# Changing an antibody Fv against a Bremerella YdhG-like protein

The target was a YdhG-like domain-containing protein from Bremerella.

Target sequence: MGNRRPSGVFSPKDLLADFPLSVRDTAQSLRKLVKEAVPDVREKAYPGWRIIGYRQSFYFAFIQPKADHVRLGFQWGTRLPDEEGLLEGEELSHIRYVPFESALDIPVDSITRLVQYASCHK

Starting Fv, numbered sequentially along each chain: VH: EVQLQQSGVELVRAGSSVKMSCKASGYTFTDYAYNWVKQRPGQGLEWIGYNNPLFELLAYNEKFKGKTTLTVDKSSSTAYMQLRSLTSEDSAVYFCARTDLDLDGDVMDYWGQGTTLTVSS VL: DIQMTQIPSSLSASLGDRVSISCRASQDIYKYLNWYQQKPDGTIKLLIYFASNLHSGVPSRFSGSGSGTDYSLTISNLEQEDIATYFCQQNFGQVPTFGGGTKLEIK

This is the structural model for those sequences.
């Protein structure tokens, strides 16, 4: 059973497997969006913190799955232009996030622009 | 070069509180997480908790919840641990260690030199 | 919490020897297994991360292996400076845990 697959690589897919299907689908859609918006991005799952982090020269975004929704967070979210009022997290120091209950709720063009901006502005 | 410089030896009375520091240099403080680890004489290592300023995460080992408060000061690149209601069981060496978020294994790649705490009755 | 069982608790060997230290986790930790060295003066430094990766500046006579629940640290060609206590540590669970340590002495 366990010794047939000796790989120790823990992936974002492995992290998401512990979550309900709707959360997994939403998170997977966001993963695709981030990687398409920032093609050279480095993606890493953090099993102890239960997040998926995104970096180029600095960490700029992360995906945090929850029991019934997914947060797309931005490390320097207070510096993002938020003309559409999508960002939440006023209680946080510099992180802001957008919550999603399903993949169908993702305003793809707007989120793509936020991700691209965040990747270049600290 | 990466350095974590911890505050000096503490000799304190039972029932009081102490606040230890861990000053980082040689890198961007907010790109890492900061762990605290306890070692009683002749014993192994116990993880106390971490403060992760990058993702704004804070977590405690349940054993130390209520005993310990972990904070950071971004402007001074310093992590702090406060221990309260001290007893002789708190006499130990306390280490800070940063978590490198880029290395596989989410490893504590650099450690401070340790702060020795002695609690007297 | 993930339990880490480390053996042996102490080890005595000669200069030039090859020794191995074993560490077993109570569940799969996906190679989230690190090895640390604590010198007699109490200083701690990273040797091996993610089961087998050598940290910068660590001599190549140190090596790590393993997967799943079973891991080991091997030190070949023992030198005087290798007198230390060695700890394994998993960082897969939400609570990082350490093995009990292996005190290495050179006879």
């Amino acid at each position: 059973m366990g010794n047939r697959r000796p790989s120790g690589v823990f992936s974002p897919k492995d992290l998401l497997a512990d979550f309900p299907l709707s959360v997994r689908d939403t998170a997977q859609s966001l993963r695709k969006l981030v990687k398409e918006a920032v093609p050279d991005v480095r993606e890493k799952a953090y099993p102890g913190w239960r997040i998926i982090g995104y970096r180029q020269s600095f960490y700029f975004a992360f995906i945090q799955p929850k029991a019934d929704h997914v947060r797309l967070g931005f490390q320097w979210g207070t510096r993002l232009p938020d003309e559409e009022g999508l960002l939440e997290g006023e209680e946080l120091s510099h992180i802001r996030y957008v919550p999603f209950e399903s993949a169908l709720d993702i305003p793809v063009d707007s989120i793509t622009r936020l991700v691209q901006y965040a990747s270049c502005h600290k | 070069e990466v350095q974590l410089q911890q505050s000096g030896v503490e000799l304190v009375r039972a029932g009081s509180s102490v606040k230890m520091s861990c000053k980082a240099s040689g890198y961007t403080f907010t790109d890492y997480a900061y762990n605290w680890v306890k070692q009683r004489p002749g014993q192994g290592l116990e993880w106390i908790g971490y403060n992760n300023p990058l993702f704004e995460l804070l977590a405690y080992n349940e054993k130390f919840k209520g005993k310990t408060t972990l904070t950071v000061d971004k402007s001074s690149s310093t992590a702090y641990m406060q221990l309260r209601s001290l007893t002789s069981e708190d006499s130990a060496v306390y280490f800070c260690a940063r978590t490198d978020l880029d290395l596989d294994g989410d490893v504590m790649d650099y450690w401070g030199q340790g702060t020795t705490l002695t609690v007297s009755s | 919490d993930i339990q880490m069982t480390q053996i042996p608790s102490s080890l005595s060997a000669s200069l030039g020897d090859r020794v191995s230290i074993s560490c077993r986790a109570s569940q799969d930790i996906y190679k989230y297994l690190n090895w640390y060295q604590q010198k007699p003066d109490g200083t701690i430094k990273l040797l091996i991360y993610f089961a087998s990766n050598l940290h910068s500046g660590v001599p190549s006579r140190f090596s790590g292996s393993g997967s799943g629940t079973d891991y080991s640290l091997t030190i070949s060609n023992l030198e005087q400076e290798d007198i230390a206590t060695y700890f394994c540590q998993q960082n897969f669970g939400q609570v990082p845990t350490f093995g009990g340590g292996t005190k290495l002495e050179i006879k």

Every structure and outcome here was computed by comparing predicted interfaces, and none was measured.

## Round 1: heavy-chain Thr28Glu, Asn52Arg, Leu101Val and light-chain Tyr32Met

Consider these four changes together: predicted affinity fell far below that of the starting design, which remained the incumbent. Heavy-chain Asn52 and Leu101 had rested against target Trp49, with Leu101 also reaching Tyr46 and Tyr59. Light-chain Tyr32 had covered target Phe10 and Pro47. The variant could not be placed reliably, so the cause was unclear.

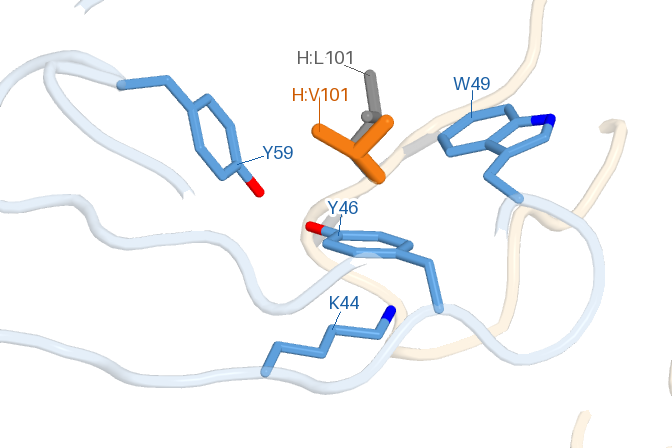
Heavy-chain Leu101Val laid onto the earlier pose, with the old side chain gray, the new one orange, and target Lys44, Tyr46, Trp49 and Tyr59 blue. Throughout, dashed lines are the polar contacts of just the one model drawn; the text follows the consensus of the predictions, so the two can differ.

## Round 2: heavy-chain Thr28Ala, Leu54Ala, Asp102Asn, Leu103Val

When these changes were applied, predicted binding went down sharply. Leu54 had packed against target Tyr59 and Gln75, whereas alanine only grazed the surface. Neutral Asn102 reduced a salt bridge with target Arg55 to a hydrogen bond, and Val103 lost a backbone hydrogen bond to target Lys44. Any of these losses could have contributed.

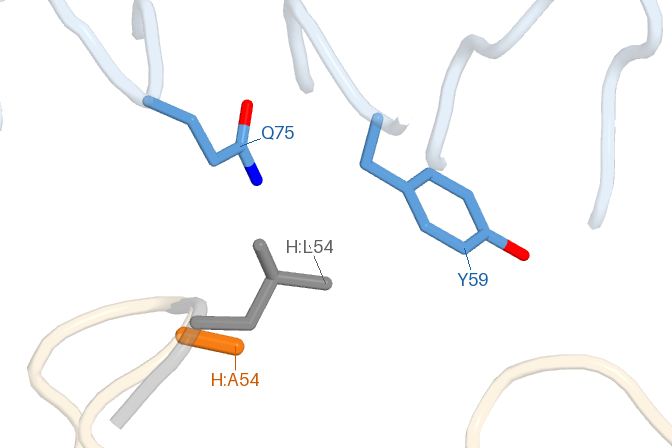
Heavy-chain Leu54Ala with target Tyr59 and Gln75.

## Round 3: heavy-chain Tyr50Thr

One change was made in CDR-H2, Tyr50Thr, and the predicted outcome was an improvement. Both side chains touched target Trp49, but their neighbours rearranged. Heavy-chain Ala59 gained contact with Trp49 as Ala33 and Phe55 lost it, and Phe55 picked up target Tyr46. These trades did not clearly explain the gain. The variant became the incumbent.

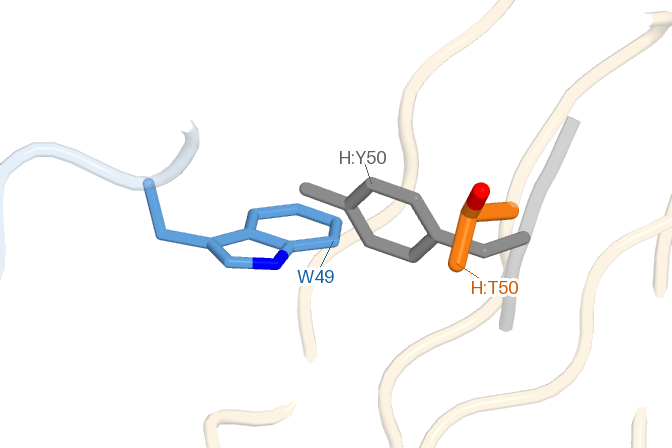
Heavy-chain Tyr50Thr with target Trp49.

## Round 4: heavy-chain Leu57Asp, Asp102Gly

The predicted effect of this pair was a large reduction in binding, and no dependable pose emerged. Leu57 had lain against target Trp49, an unpromising place for a charge. Glycine removed the carboxylate that had engaged target Arg55 and Tyr59. Either change might have been costly.

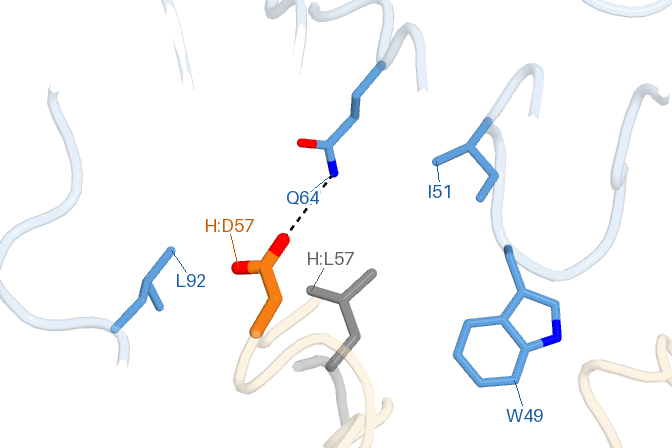
Heavy-chain Leu57Asp with target Trp49, Ile51, Gln64 and Leu92.

## Round 5: heavy-chain Leu54Phe, Phe55Gln, Asp102Gln, Asp106Lys

By the prediction, these changes left the Fv binding far less tightly, in a different pose. Phe55 had nestled against target Tyr46, Ile51 and Phe62, while polar glutamine made only glancing contacts. Phe54 landed on target Leu92 and Ile95. The salt bridges from Asp102 to target Arg55 and from Asp106 to target Lys44 vanished, plausibly helping to unseat the Fv.

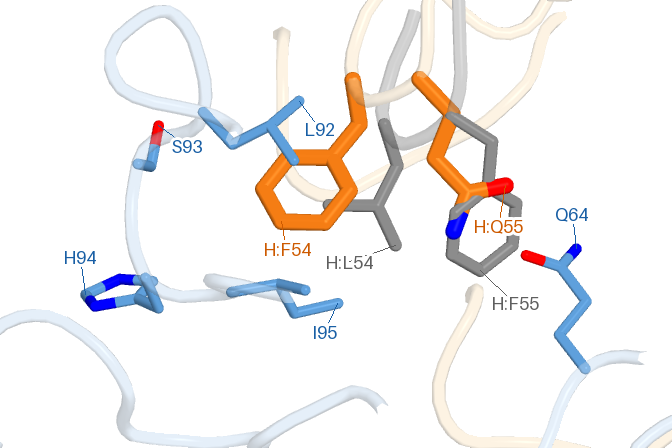
Heavy-chain Leu54Phe and Phe55Gln, the old binder laid onto the new pose, with target Gln64, Leu92, Ser93, His94 and Ile95.

## Round 6: heavy-chain Asp104Tyr

Consider Asp104Tyr in CDR-H3: relative to the incumbent, modelled affinity was greatly lowered. The aspartate had touched target Val9, and the tyrosine reached Pro6 instead. Nearby, heavy-chain Asp106 exchanged its salt bridge with target Lys44 for a hydrogen bond to Trp49. The bulky ring may have disturbed how the loop presented its charges.

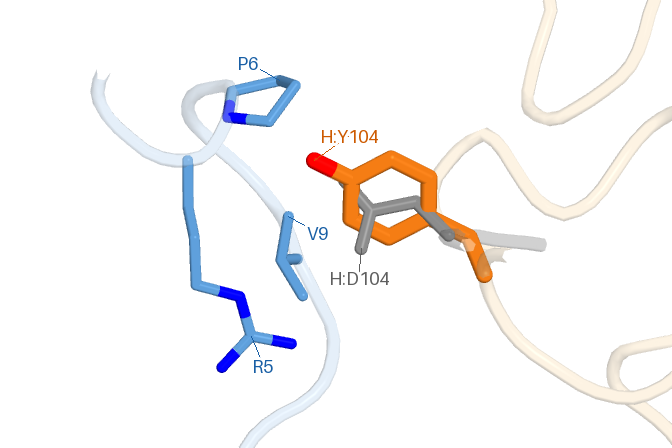
Heavy-chain Asp104Tyr with target Arg5, Pro6 and Val9.

## Round 7: heavy-chain Leu101Pro

With Leu101Pro applied, predicted binding stayed about flat. Proline preserved the backbone hydrogen bonds to target Lys44 and Tyr46, still packed against Tyr46, and added contact with Tyr59. Since proline has no backbone NH, the carbonyl presumably did the bonding. The incumbent kept leucine.

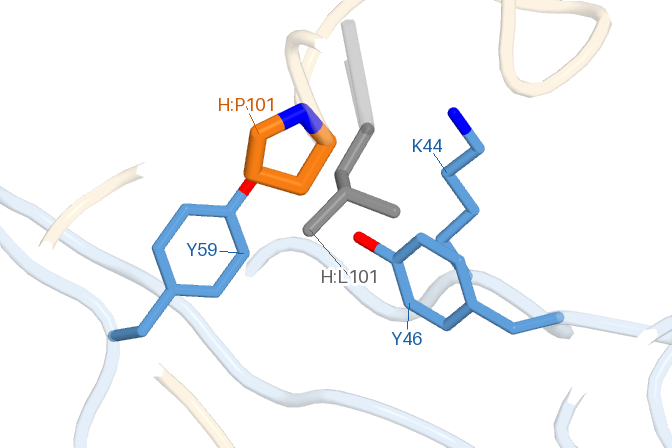
Heavy-chain Leu101Pro with target Lys44, Tyr46 and Tyr59.

## Round 8: heavy-chain Asp102Glu

Asp102 was changed to glutamate, and the computed outcome was essentially no change. The longer acid kept the links to target Arg55 and Tyr59 and added a salt bridge to Arg42, while heavy-chain Glu56 lost a hydrogen bond to target His94. Charge seemed to matter more than length here. Aspartate stayed.

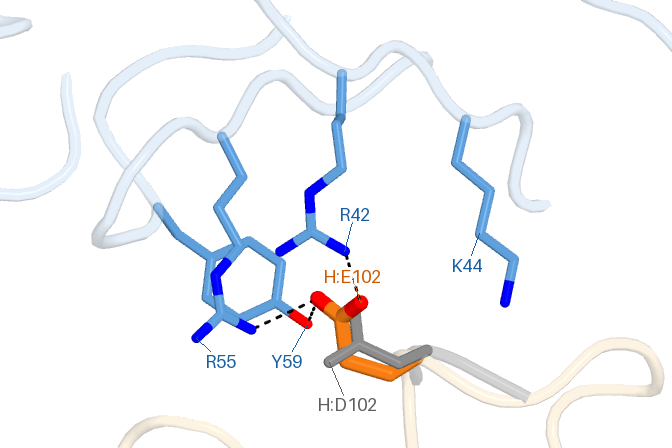
Heavy-chain Asp102Glu with target Arg42, Lys44, Arg55 and Tyr59.

## Round 9: heavy-chain Thr50Tyr, Leu54Phe, Leu101Pro, Leu103Lys

Judged against the incumbent, the predicted effect of this set was an improvement. Phe54 retained leucine's contacts with target Tyr59 and Gln75 and added a backbone hydrogen bond to His94. Lys103, like leucine, bonded to target Lys44 through its backbone.

Tyr50, restored to its starting identity, lay against target Trp49, now joined by heavy-chain Ala33, Phe55 and Pro101. Fuller enclosure of that ring may have helped, although no single change could be credited. All four were carried forward.

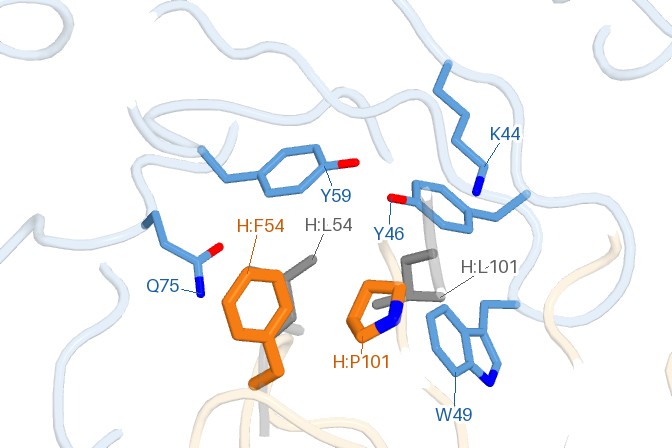
Heavy-chain Leu54Phe and Leu101Pro with target Lys44, Tyr46, Trp49, Tyr59 and Gln75.

## Round 10: heavy-chain Phe54Asp, Glu56Leu

These two changes probably left the Fv binding much less tightly, and its predicted placement became uncertain. Glu56 had hydrogen-bonded to the backbone of target Ser93, His94 and Ile95, which a leucine side chain cannot do. Aspartate replaced the ring that had covered target Tyr59. Both substitutions looked chemically mismatched.

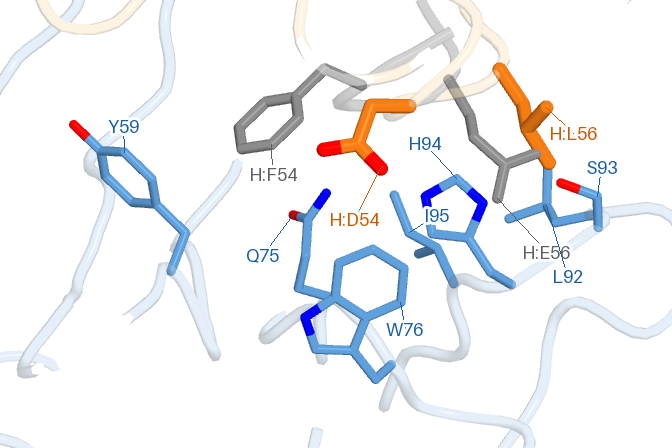
Heavy-chain Phe54Asp and Glu56Leu laid onto the earlier pose, with target Tyr59, Gln75, Trp76 and Leu92 through Ile95.

## Round 11: light-chain Tyr30Lys, Phe92Tyr

Consider this light-chain pair: predicted affinity was lowered. Position 30 traded packing against target Phe10 for a salt bridge to Asp14. Tyr92 kept target Phe10 but let go of Pro47, and heavy-chain Asp106 lost its bridge to target Lys44. The new charge pair apparently did not repay these losses.

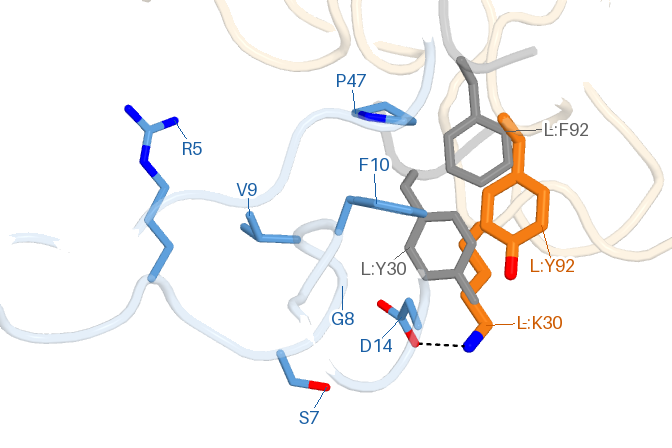
Light-chain Tyr30Lys and Phe92Tyr with target residues including Phe10, Asp14 and Pro47.

## Round 12: heavy-chain Ala33Phe, Asn52Leu, Pro53Asn and light-chain Phe92Ile

Once these changes were applied, modelled binding dropped steeply. Heavy-chain Phe33 still met target Trp49, and light-chain Ile92 still met target Phe10 and Pro47. However, heavy-chain Leu52 lost contact with Trp49, and heavy-chain Phe54 lost its backbone bond to target His94. CDR-H2 may have shifted without its proline, but the contacts hardly explained so large a fall.

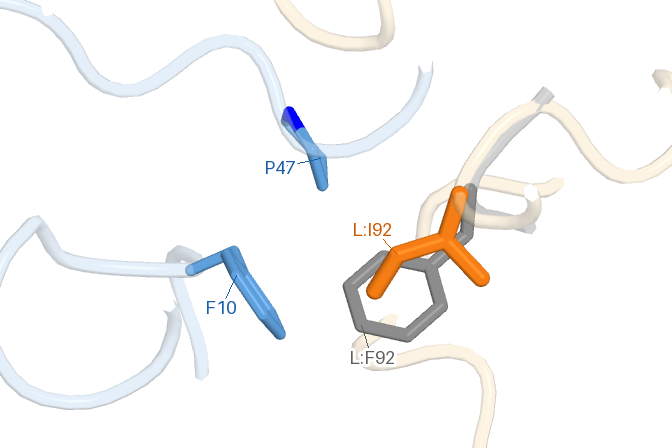
Light-chain Phe92Ile with target Phe10 and Pro47.

## Round 13: heavy-chain Phe54Gln, Leu57Arg, Asp106Glu and light-chain Phe92Trp

These four changes were made together, and the predicted outcome was a severe decline, with no trustworthy pose. Polar side chains replaced heavy-chain Phe54 and Leu57, which had packed against target Tyr59 and Trp49 respectively. The acid facing target Lys44 grew, as did the ring against target Phe10 and Pro47. Their effects could not be separated.

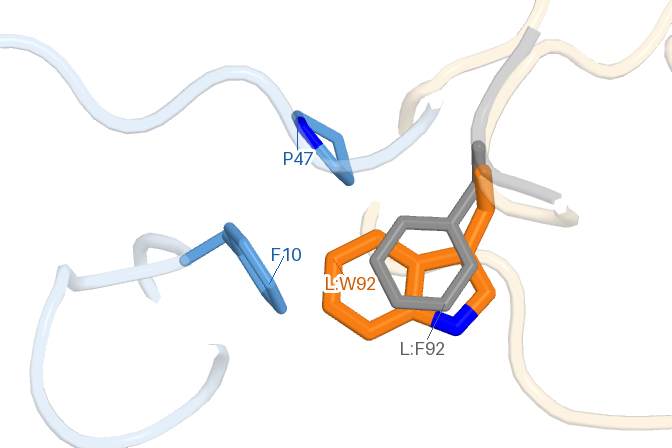
Light-chain Phe92Trp laid onto the earlier pose, with target Phe10 and Pro47.

## Round 14: heavy-chain Asp31Ser and light-chain Asn91Ser

The computed effect of the two serines was an improvement in binding. Heavy-chain position 31 had no consistent target contact before or after, and light-chain position 91 only brushed target Pro47. Elsewhere, heavy-chain Asn52 and Asp106 lost some packing, so the contacts did not account for the gain. Both serines entered the incumbent.

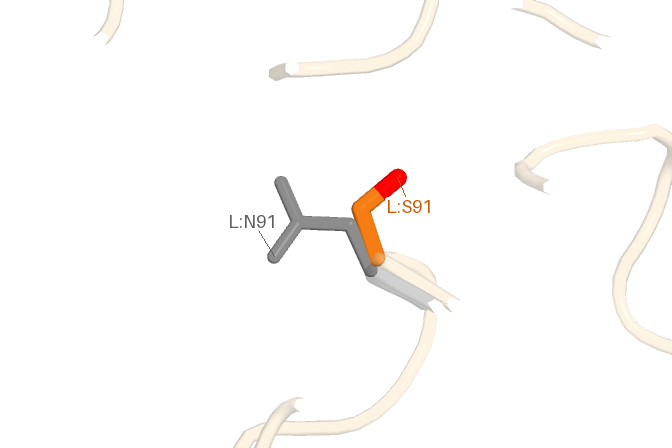
Close-up of light-chain Asn91Ser, with no target residue near enough to draw.

## Round 15: heavy-chain Tyr50Phe, Phe54Ala, Leu57Ile and light-chain Tyr30Asp

In the model, this set left the Fv binding far less tightly and without a settled pose. Heavy-chain Tyr50 and Leu57, both against target Trp49, changed conservatively. Heavy-chain Ala54 and light-chain Asp30 removed rings that had covered target Tyr59 and Phe10 respectively, perhaps the greater loss.

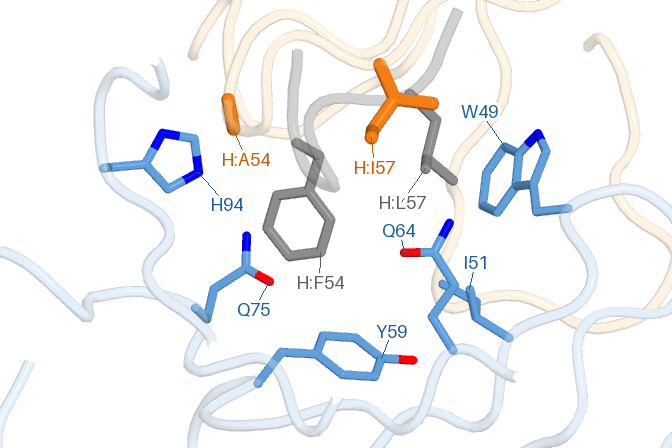
Heavy-chain Phe54Ala and Leu57Ile laid onto the earlier pose, with target Trp49, Ile51, Tyr59, Gln64, Gln75 and His94.

## The final design

The best design came from round 14, with a confidently modelled interface and predicted binding far better than at the start. It carried heavy-chain Asp31Ser, Leu54Phe, Leu101Pro and Leu103Lys, plus light-chain Asn91Ser.

Final sequence: VH: EVQLQQSGVELVRAGSSVKMSCKASGYTFTSYAYNWVKQRPGQGLEWIGYNNPFFELLAYNEKFKGKTTLTVDKSSSTAYMQLRSLTSEDSAVYFCARTDPDKDGDVMDYWGQGTTLTVSS VL: DIQMTQIPSSLSASLGDRVSISCRASQDIYKYLNWYQQKPDGTIKLLIYFASNLHSGVPSRFSGSGSGTDYSLTISNLEQEDIATYFCQQSFGQVPTFGGGTKLEIK

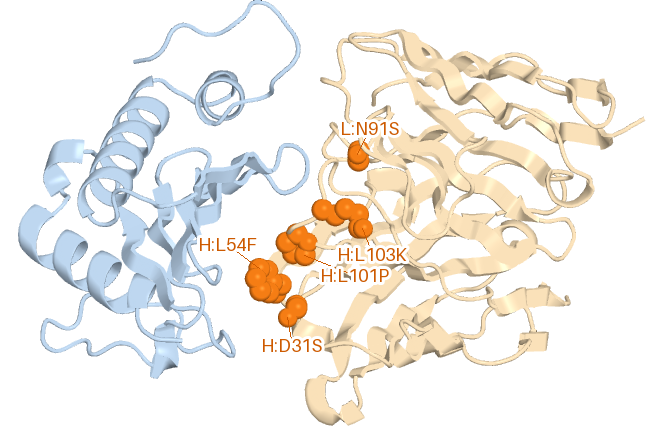
The final complex, with the target pale blue, the Fv pale orange, and side chains that differ from the start as orange spheres.

## What this target wants from a binder

The predictions favored surrounding target Trp49 with largely nonpolar side chains: heavy-chain Ala33, Tyr50, Phe55, Leu57, Thr99 and Pro101. Threonine also served at 50, and leucine at 101. Heavy-chain position 54 suited phenylalanine or leucine against target Tyr59 and Gln75. Light-chain aromatics at 30, 32 and 92 covered the target's Phe10 and Pro47 patch.

They also favored heavy-chain acids around that core: Glu56 against the target backbone from Ser93 to Ile95, aspartate or glutamate at 102 facing target Arg55, and Asp106 facing target Lys44.

The predictions argued against tyrosine at heavy-chain 104. Removing those acids, putting small or polar residues at heavy-chain 54, 55 or 57, and charging light-chain 30 also accompanied weaker predicted binding, though always alongside other changes.